# Side-chain recognition between a minibinder and a citrate lyase holo-ACP synthase

The target, citrate lyase holo-[acyl-carrier protein] synthase from Melissococcus plutonius: MFKSGIPQSIIAILDHREERAKRQEKLLNTYPNTCLITATLNIPGPIKNNQEIHQLMLLGSEKVTNDLTIHDWQILHAEEHSLPVGNEVFWVINTKEYKKIKQLLINIEENFFLGRLFDLDIQYLDQGIPKLIDRKELNYAPRSCLICNQIAKVCARSQAHSVDELQQVIEKQYQQFLQEGKNHADI

The starting binder, a 65-residue miniprotein: MKDYKDMTEKEFAEAFKKWLKKLRKEARKKGKVVVVRRDPDSELLGKDVRELTIEEGEEEVFRDY

Predicted structure:
């Protein structure tokens, strides 16, 4: 998962975060009284995209789309960008049920295949001001570390795990997923 | 940043956006980067804003999980 792709500079990554924010603002202003869902991947290291990473985003994107459809939430607009600096997907949803959407997204992050790598966020306009919903507002625990039982933010701040360790854990989980997929395909 | 206690929420959000853009521009001149994270307890619109060296920025962003 981390052996191919073009290493990205910190400047390129941060410049794209600014471009994403501009696109998010434009979408929210174009579609009043809606909810914007943004999907990105939390990928450790300078390789932010390749074929395998893009396929992971496509699987998660399909899960989000299907769950929205099952719950009868109308998708007004959807777009995907697969760039060297990373994958991103946007959905504009015709609803003001922001907390319910956030609960759906948290469930995907916690229960979907490698869902822990997905950063699924909601934004909406409140009197022209972009707002989000944090896990804390819904009484959900902070995200756990990939390797240990500590809160991810605490674990990262203490520098408990190297990039190589994080990548190895993710690679192992990814190979287990591929093996499980091969077992299903043998039917 | 001007006297924020006299600002509406919309005026404060606009002032913060302009301040952040200026901070990024000045950091770039110094060979530094600005990293923004969500912090729901922050009075800066739920954001934690830090000016970091390139190495510090890489340490943080490449370990984001």
């Amino acid at each position: 998962m981390f052996k191919s792709g073009i290493p990205q500079s910190i400047i390129a990554i941060l410049d794209h975060r600014e471009e994403r924010a501009k696109r998010q603002e434009k979408l929210l202003n174009t579609y009043p009284n809606t909810c914007l869902i943004t999907a990105t991947l939390n990928i450790p290291g300078p390789i932010k995209n390749n074929q395998e990473i893009h396929q992971l985003m496509l699987l998660g994107s399909e899960k989000v789309t299907n769950d929205l459809t099952i719950h009868d939430w109308q998708i007004l607009h959807a777009e995907e960008h697969s760039l060297p600096v990373g994958n991103e997907v946007f959905w504009v949803i015709n609803t003001k049920e922001y907390k319910k959407i956030k609960q759906l997204l948290i469930n995907i992050e916690e229960n979907f295949f490698l869902g822990r790598l997905f950063d699924l966020d909601i934004q909406y306009l409140d009197q022209g001001i972009p707002k989000l919903i944090d896990r804390k507002e819904l009484n959900y625990a902070p995200r756990s570390c990939l390797i240990c039982n500590q809160i991810a933010k605490v674990c990262a701040r203490s520098q408990a795990h190297s990039v190589d360790e994080l990548q190895q854990v993710i690679e192992k989980q990814y190979q287990q997923f591929l093996q499980e997929g091969k077992n299903h395909a043998d039917i | 940043m001007k006297d924020y206690k006299d600002m509406t929420e919309k005026e404060f959000a606009e002032a913060f956006k302009k301040w952040l853009k200026k901070l990024r521009k000045e950091a770039r001149k110094k060979g530094k980067v600005v990293v923004v994270r969500r912090d729901p307890d922050s009075e800066l619109l739920g954001k934690d804003v830090r000016e970091l060296t390139i190495e510090e920025g890489e340490e943080e962003v490449f370990r984001d999980y």

In the starting model, the binder's first helix lies against target Ile129 and forms salt bridges with Asp15, Glu18, Glu25 and Lys131 of the target. Its first strand covers target Leu14 and reaches Asp121 and Asp134. Its second helix and tail run from target Ile10 and Ile13, past the Gly45–Pro46 loop, to the region spanning Cys145 to Leu166.

All structures here are computed, and every outcome reflects a prediction for the interface rather than a measured affinity. Each candidate carries replacements in the binder and is compared with the running best.

## 1. D48E

Asp48, on the binder's second strand, has no lasting contact with the target. With D48E, predicted affinity increases. Glu48 forms a salt bridge with target Arg157, probably because the extra methylene brings its carboxylate within reach. This candidate becomes the running best.

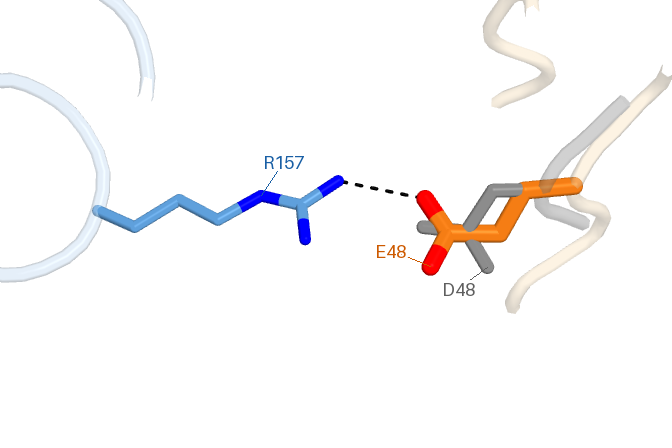
D48E beside target Arg157, with the old side chain gray, the new one orange and target residues blue. Dashes in these pictures mark polar contacts in a single prediction; some don't hold up in repeat predictions, and the text doesn't count them.

## 2. E48L

E48L exchanges the partner of target Arg157 for a hydrocarbon side chain. The result is a large predicted loss, and the binder can no longer be placed reliably. Losing the salt bridge cannot be the whole reason, since Asp48 also lacks it; an acidic group may be needed near the arginine even without direct pairing. Glu48 stays.

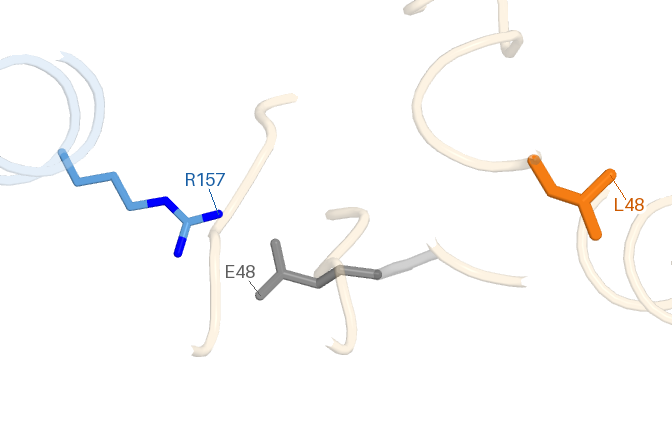
E48L overlaid on the earlier design's pose, with target Arg157.

## 3. F62T

Phe62, in the second helix, packs against target Ile13, Gly45 and Pro46, and hydrogen-bonds to Gly45 backbone to backbone. F62T is disfavored by the calculation. Threonine keeps the loop contacts but loses Ile13, while binder Ile54 loses target Ile11. The small side chain probably leaves this nonpolar recess underfilled. Phe62 is retained.

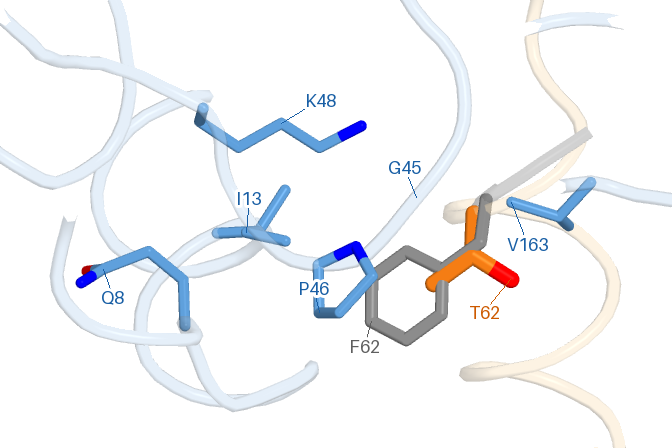
F62T among target Ile13, Gly45 and Pro46.

## 4. K10F + G57A + E59K

Lys10 in the first helix only grazes target Ile129. In the second helix, Gly57 and Glu59 just brush target Ile10 and Gln159, respectively.

Together the replacements are predicted to stabilize the complex. Phe10 packs on target Gly128 and Ile129, Ala57 on Ile10 and Lys59 on Gln159; binder Ala13 also settles against Ile129. Firmer packing is a plausible cause, though the individual shares are unknown. All three enter the running best.

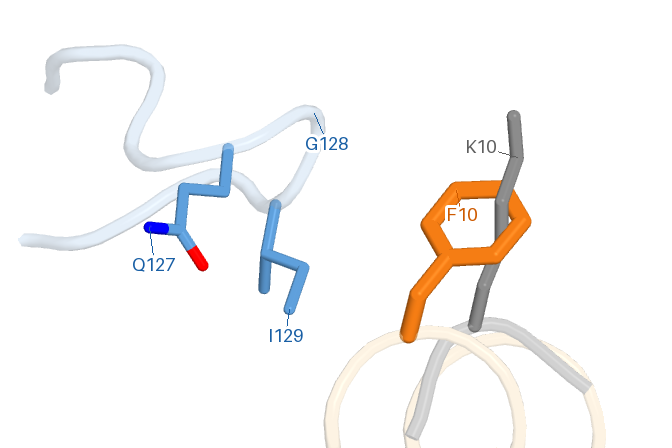
K10F beside target Gln127, Gly128 and Ile129.

## 5. F10K + L23F + R24I

In the first helix, Phe10 covers target Gly128 and Ile129, Leu23 makes no persistent contact, and Arg24 pairs with target Glu18. Predicted affinity is essentially unchanged. Lys10 keeps only Ile129, Phe23 gains no partner, and Ile24 touches Glu18 without a salt bridge. The changes may be individually minor or may cancel. None is adopted here.

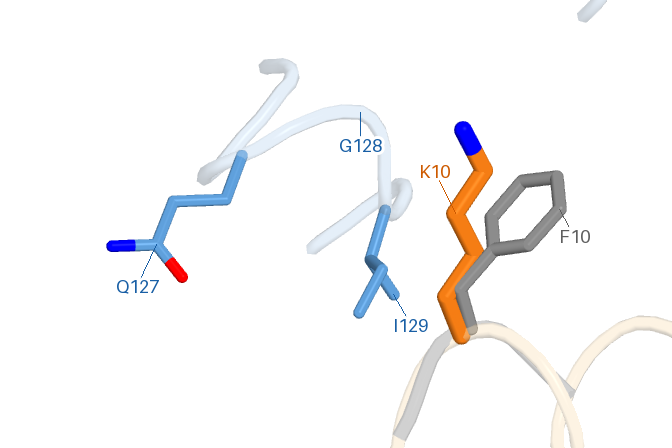
F10K next to target Gln127, Gly128 and Ile129.

## 6. R50K + I54K + E60V

Arg50 on the second strand lies against target Arg157 despite their like charges. In the second helix, Ile54 packs on target Ile10 and Glu60 pairs with Arg157.

Predicted affinity decreases sharply, and the candidate is dropped. Lys50 and Val60 both lose Arg157, and Lys54 brings a charge alongside target Ile10 and Ile11. Binder Arg63 also loses target His161 and Val163. Any of these changes could contribute.

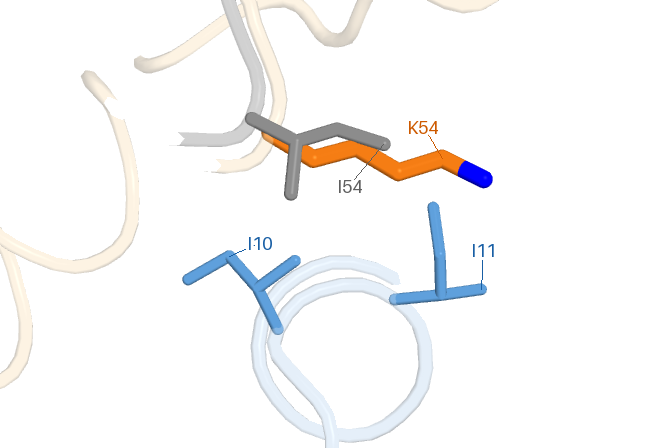
I54K against target Ile10 and Ile11.

## 7. R38K + E58D + F62L

Arg38, on the first strand, pairs with target Asp121 and Asp134 and packs on Leu132. Glu58 rests on target Ile10, and Phe62 spans target Ile13 and the Gly45 loop.

The combination gives a predicted loss and is set aside. Lys38 pairs with target Asp119 and Asp121, but Asp58 scarcely reaches Ile10 and Leu62 loses Ile13. Thinner packing by the second helix is a likely contributor, echoing F62T.

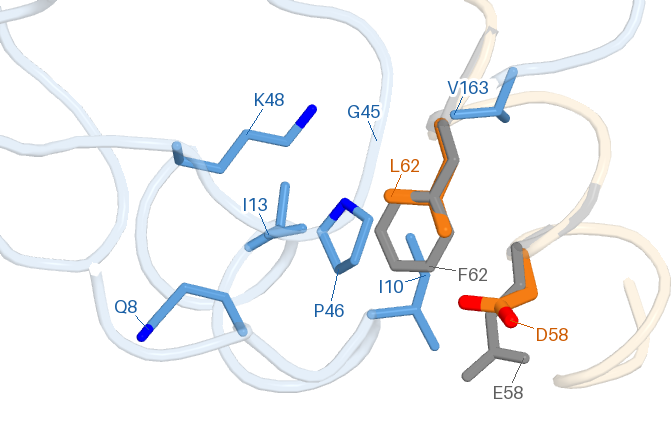
F62L and E58D near target Ile10, Ile13, Gly45 and Pro46.

## 8. E9W + R24T + R38H

These replacements alter salt-bridging residues: Glu9 pairs with target Lys131, Arg24 with Glu18, and Arg38 with Asp121 and Asp134. The calculation shows no clear preference, so the running best stands.

Trp9 packs on target Ile129 and Pro130, Thr24 loses contact, and His38 keeps Leu132 while hydrogen-bonding to Asp134. Binder Phe10 and Ala13 leave Ile129. The original salt bridges appear dispensable, at least with these new contacts in place.

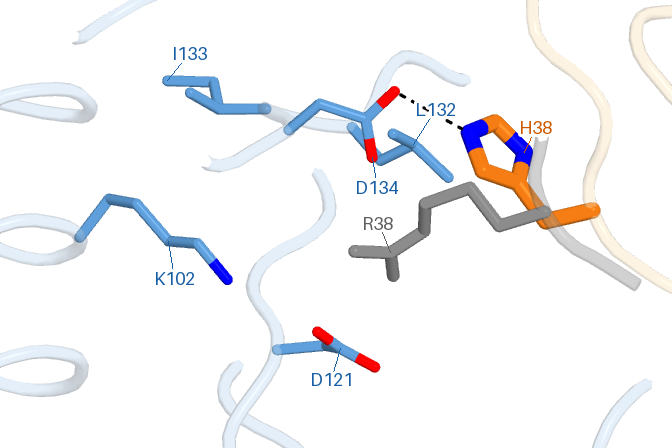
R38H among target Asp121, Leu132 and Asp134.

## 9. R37Y + R38E + R63D

Arg37 sits near the like charge of target Arg157, and Arg38 faces the target's aspartates. Arg63, in the second helix, packs on target Ala156, Gln159, Val163 and Leu166 and hydrogen-bonds to the His161 backbone.

The set is strongly disfavored by the calculation and discarded. Tyr37 finds no partner, Glu38 keeps only target Leu132, and Asp63 makes only glancing contacts. The Glu48 salt bridge also disappears. Repulsion at position 38 and lost reach at 63 are both plausible causes.

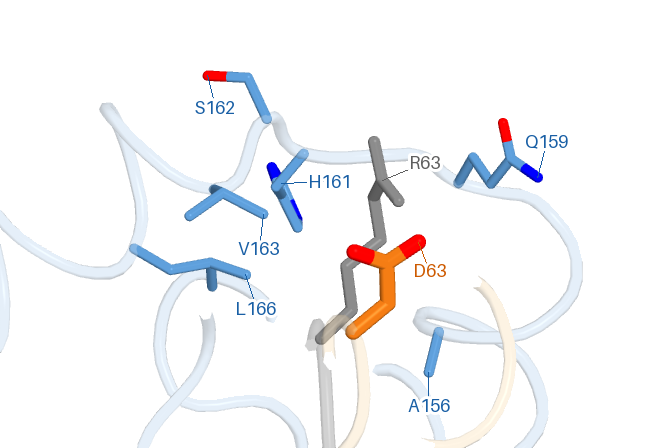
R63D near target Ala156, Gln159, His161, Val163 and Leu166.

## 10. I54G + F62Y + R63D

In the second helix, Ile54 covers target Ile10, Phe62 occupies the Ile13 recess, and Arg63 extends toward target His161 and Val163. A large predicted loss follows, leaving the running best in place.

Tyr62 preserves the ring's contacts, adds target Ile10 and hydrogen-bonds to the Gln8 backbone. Gly54, however, hardly touches Ile10, and Asp63 has only a hydrogen bond to target Gln159. The shortened side chains are the likelier culprits, although tyrosine is not tested alone.

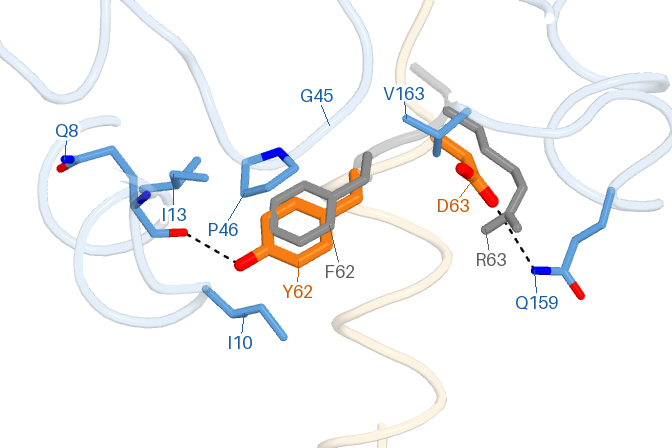
F62Y and R63D with target Gln8, Ile13, Gly45, Gln159 and Val163.

## 11. I54A + F62E + D64P

Ile54 and Phe62 pack on target Ile10 and Ile13, respectively, while Asp64 in the tail pairs with target Arg17. This candidate is predicted to destabilize the complex markedly and is not kept.

Ala54 nearly loses Ile10, and Glu62 loses Ile13 while placing a charge in nonpolar surroundings. Pro64 packs on target Pro44, Leu146 and Leu166, but binder Tyr65 loses target Arg116, Cys145 and Leu146. Proline's rigid backbone may redirect the tail.

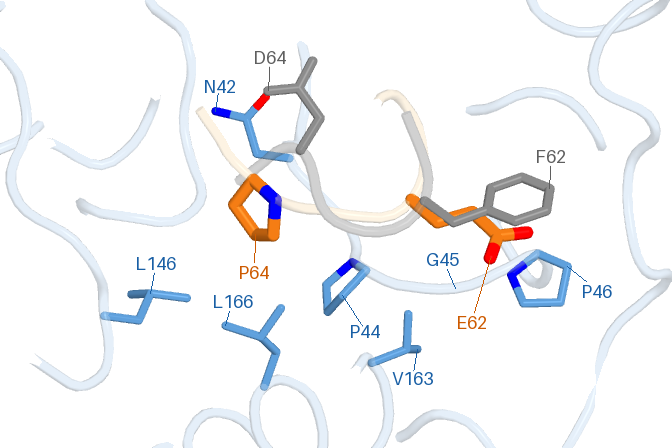
F62E and D64P with target Pro44, Gly45, Pro46, Leu146 and Leu166.

## 12. D3E

Asp3, in the N-terminal loop, has no regular partner on the target. D3E leaves predicted affinity about level and is not carried forward. Glu3 also lies away from the interface, so the extra methylene apparently has nothing to reach, unlike at position 48.

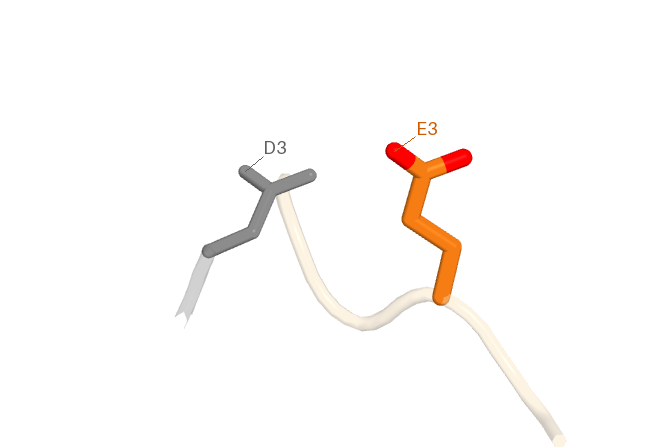
D3E with the old binder overlaid on the new pose and no target residue close enough to draw.

## 13. F10D + R50E + F62N

Phe10 packs on target Gly128 and Ile129, Arg50 on Arg157, and Phe62 in the Ile13 recess. Predicted affinity decreases steeply, and the running best is unchanged.

Asp10 only skims target Gln127 and Ile129, and Asn62 loses Ile13. Glu50 forms no salt bridge with Arg157, and binder Glu60 loses its own. Removing the aromatic rings probably costs packing, and the seemingly complementary charge at 50 finds no partner.

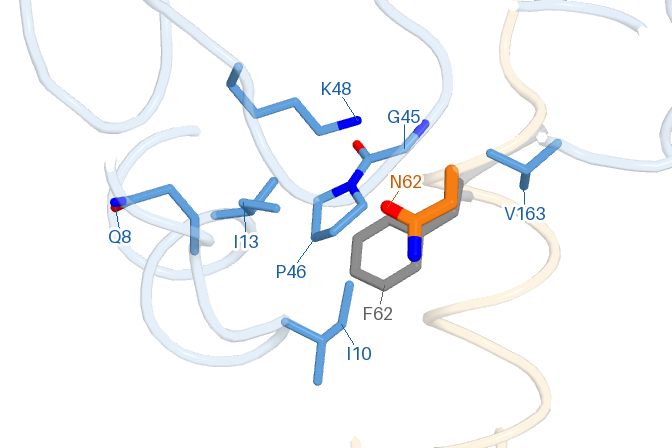
F62N among target Ile13, Gly45 and Pro46.

## 14. I54L + E60V + Y65Q

Ile54 touches target Ile10, and Glu60 pairs with target Arg157. The terminal Tyr65 packs on target Asn42, Cys145, Leu146 and Leu166, with hydrogen bonds to Arg116 and Leu146. The predicted effect is neutral, and nothing is adopted.

Leu54 covers target Ile10 and Ile11. Gln65 keeps most of the packing, and its backbone gains hydrogen bonds to target Asn42 and Arg143. Val60 again loses Arg157; its tolerance here suggests that E60V alone does not explain candidate 6.

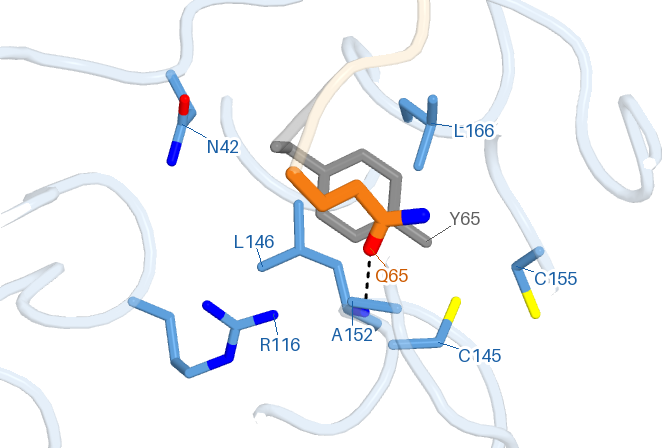
Y65Q with target Asn42, Arg116, Cys145, Leu146 and Leu166.

## 15. F10Y + K59V + F62R

Phe10 contacts target Gly128 and Ile129, Lys59 contacts Gln159, and Phe62 contacts Ile13 and the Gly45 loop. The calculation heavily disfavors this combination, which is discarded.

Tyr10 keeps Ile129 and Val59 keeps Gln159. Arg62 reaches target Ile10 and the Gln8 backbone but loses Ile13, and binder Ile54 comes off Ile10. A charged group in the nonpolar recess is the most plausible cause.

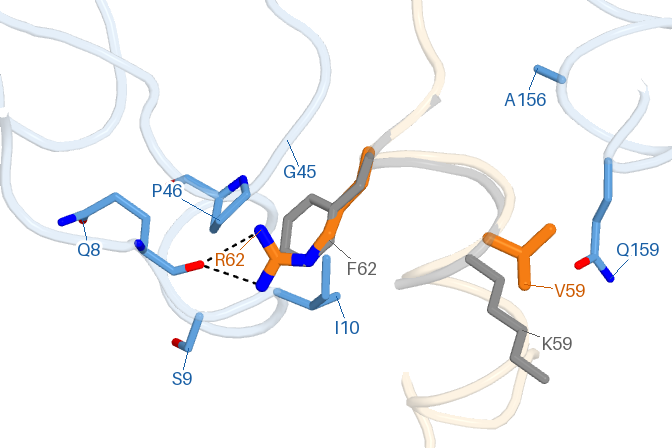
F62R and K59V near target Gln8, Ile10, Gly45, Pro46 and Gln159.

## 16. L23F + R24I + Y65N

Leu23 has no stable target contact, Arg24 pairs with target Glu18, and Tyr65 lies against target Asn42, Cys145, Leu146 and Leu166. The replacements yield a predicted gain, and all three join the running best.

Phe23 remains out of contact, and Ile24 packs on Glu18. Asn65 keeps Cys145, Leu146 and Leu166, while its backbone hydrogen bond moves from target Arg116 to Arg143. A compact terminus may fit better, but the contacts do not clearly explain the gain. Candidate 5 cannot isolate Y65N, because it also carries F10K.

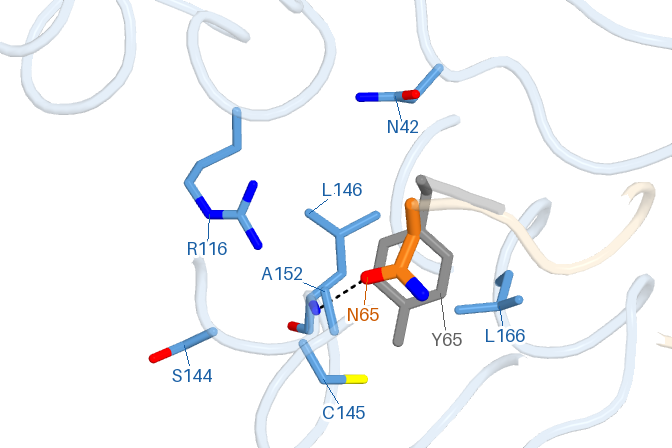
Y65N with target Arg116, Cys145, Leu146 and Leu166.

## 17. R38E + E48K + F62L

Arg38 now pairs with target Asp119 and Asp121, Glu48 pairs with target Arg157, and Phe62 occupies the Ile13 recess. The predicted loss is large, and no dependable binding geometry emerges. Both charge reversals would confront like charges on the target, and leucine probably fills the recess less well. The candidate is dropped.

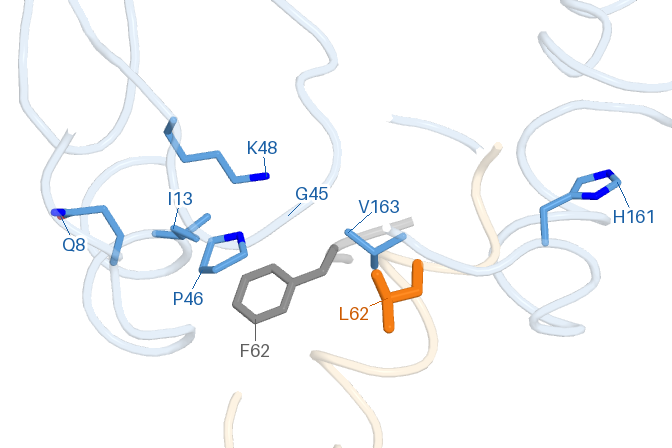
F62L overlaid on the earlier design's pose, with target Ile13, Gly45 and Pro46.

## What the predictions favor

Candidate 16 is the best design overall, with a confidently modelled interface and a large predicted gain over the start. It carries K10F + L23F + R24I + D48E + G57A + E59K + Y65N.

Its sequence: MKDYKDMTEFEFAEAFKKWLKKFIKEARKKGKVVVVRRDPDSELLGKEVRELTIEEAEKEVFRDN

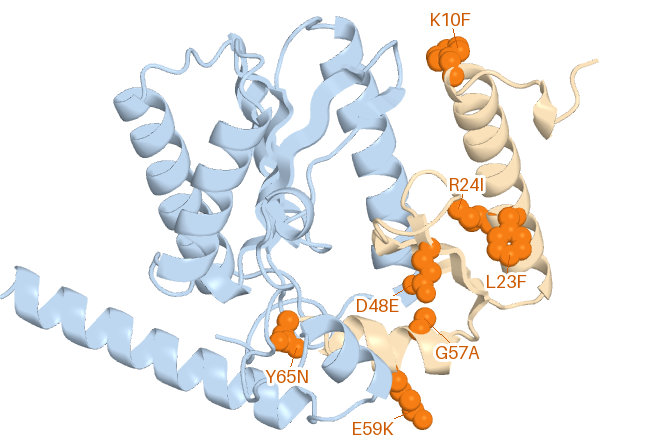
The final complex, with the target pale blue, the binder pale orange and side chains that differ from the start as orange spheres.

The clearest predicted preferences are for glutamate at binder position 48, paired with target Arg157, and phenylalanine at 62, against target Ile13, Gly45 and Pro46. Single replacements support both.

Evidence from combinations is less direct. It favors isoleucine or leucine at 54 over target Ile10, and the long side chain of Arg63 reaching target His161 and Val163. Arg50 is worth keeping beside target Arg157 despite its charge. Position 38, facing the target's aspartates, suits arginine and can accept histidine. Phe10, Ala57 and Lys59 are favored as a group that adds packing, as are Phe23, Ile24 and Asn65 together. Position 65 accepts a ring or an amide against target Cys145, Leu146 and Leu166.

The predictions argue against leucine or lysine at 48, small or charged side chains at 54 and 62, and acidic ones at 38 and 63.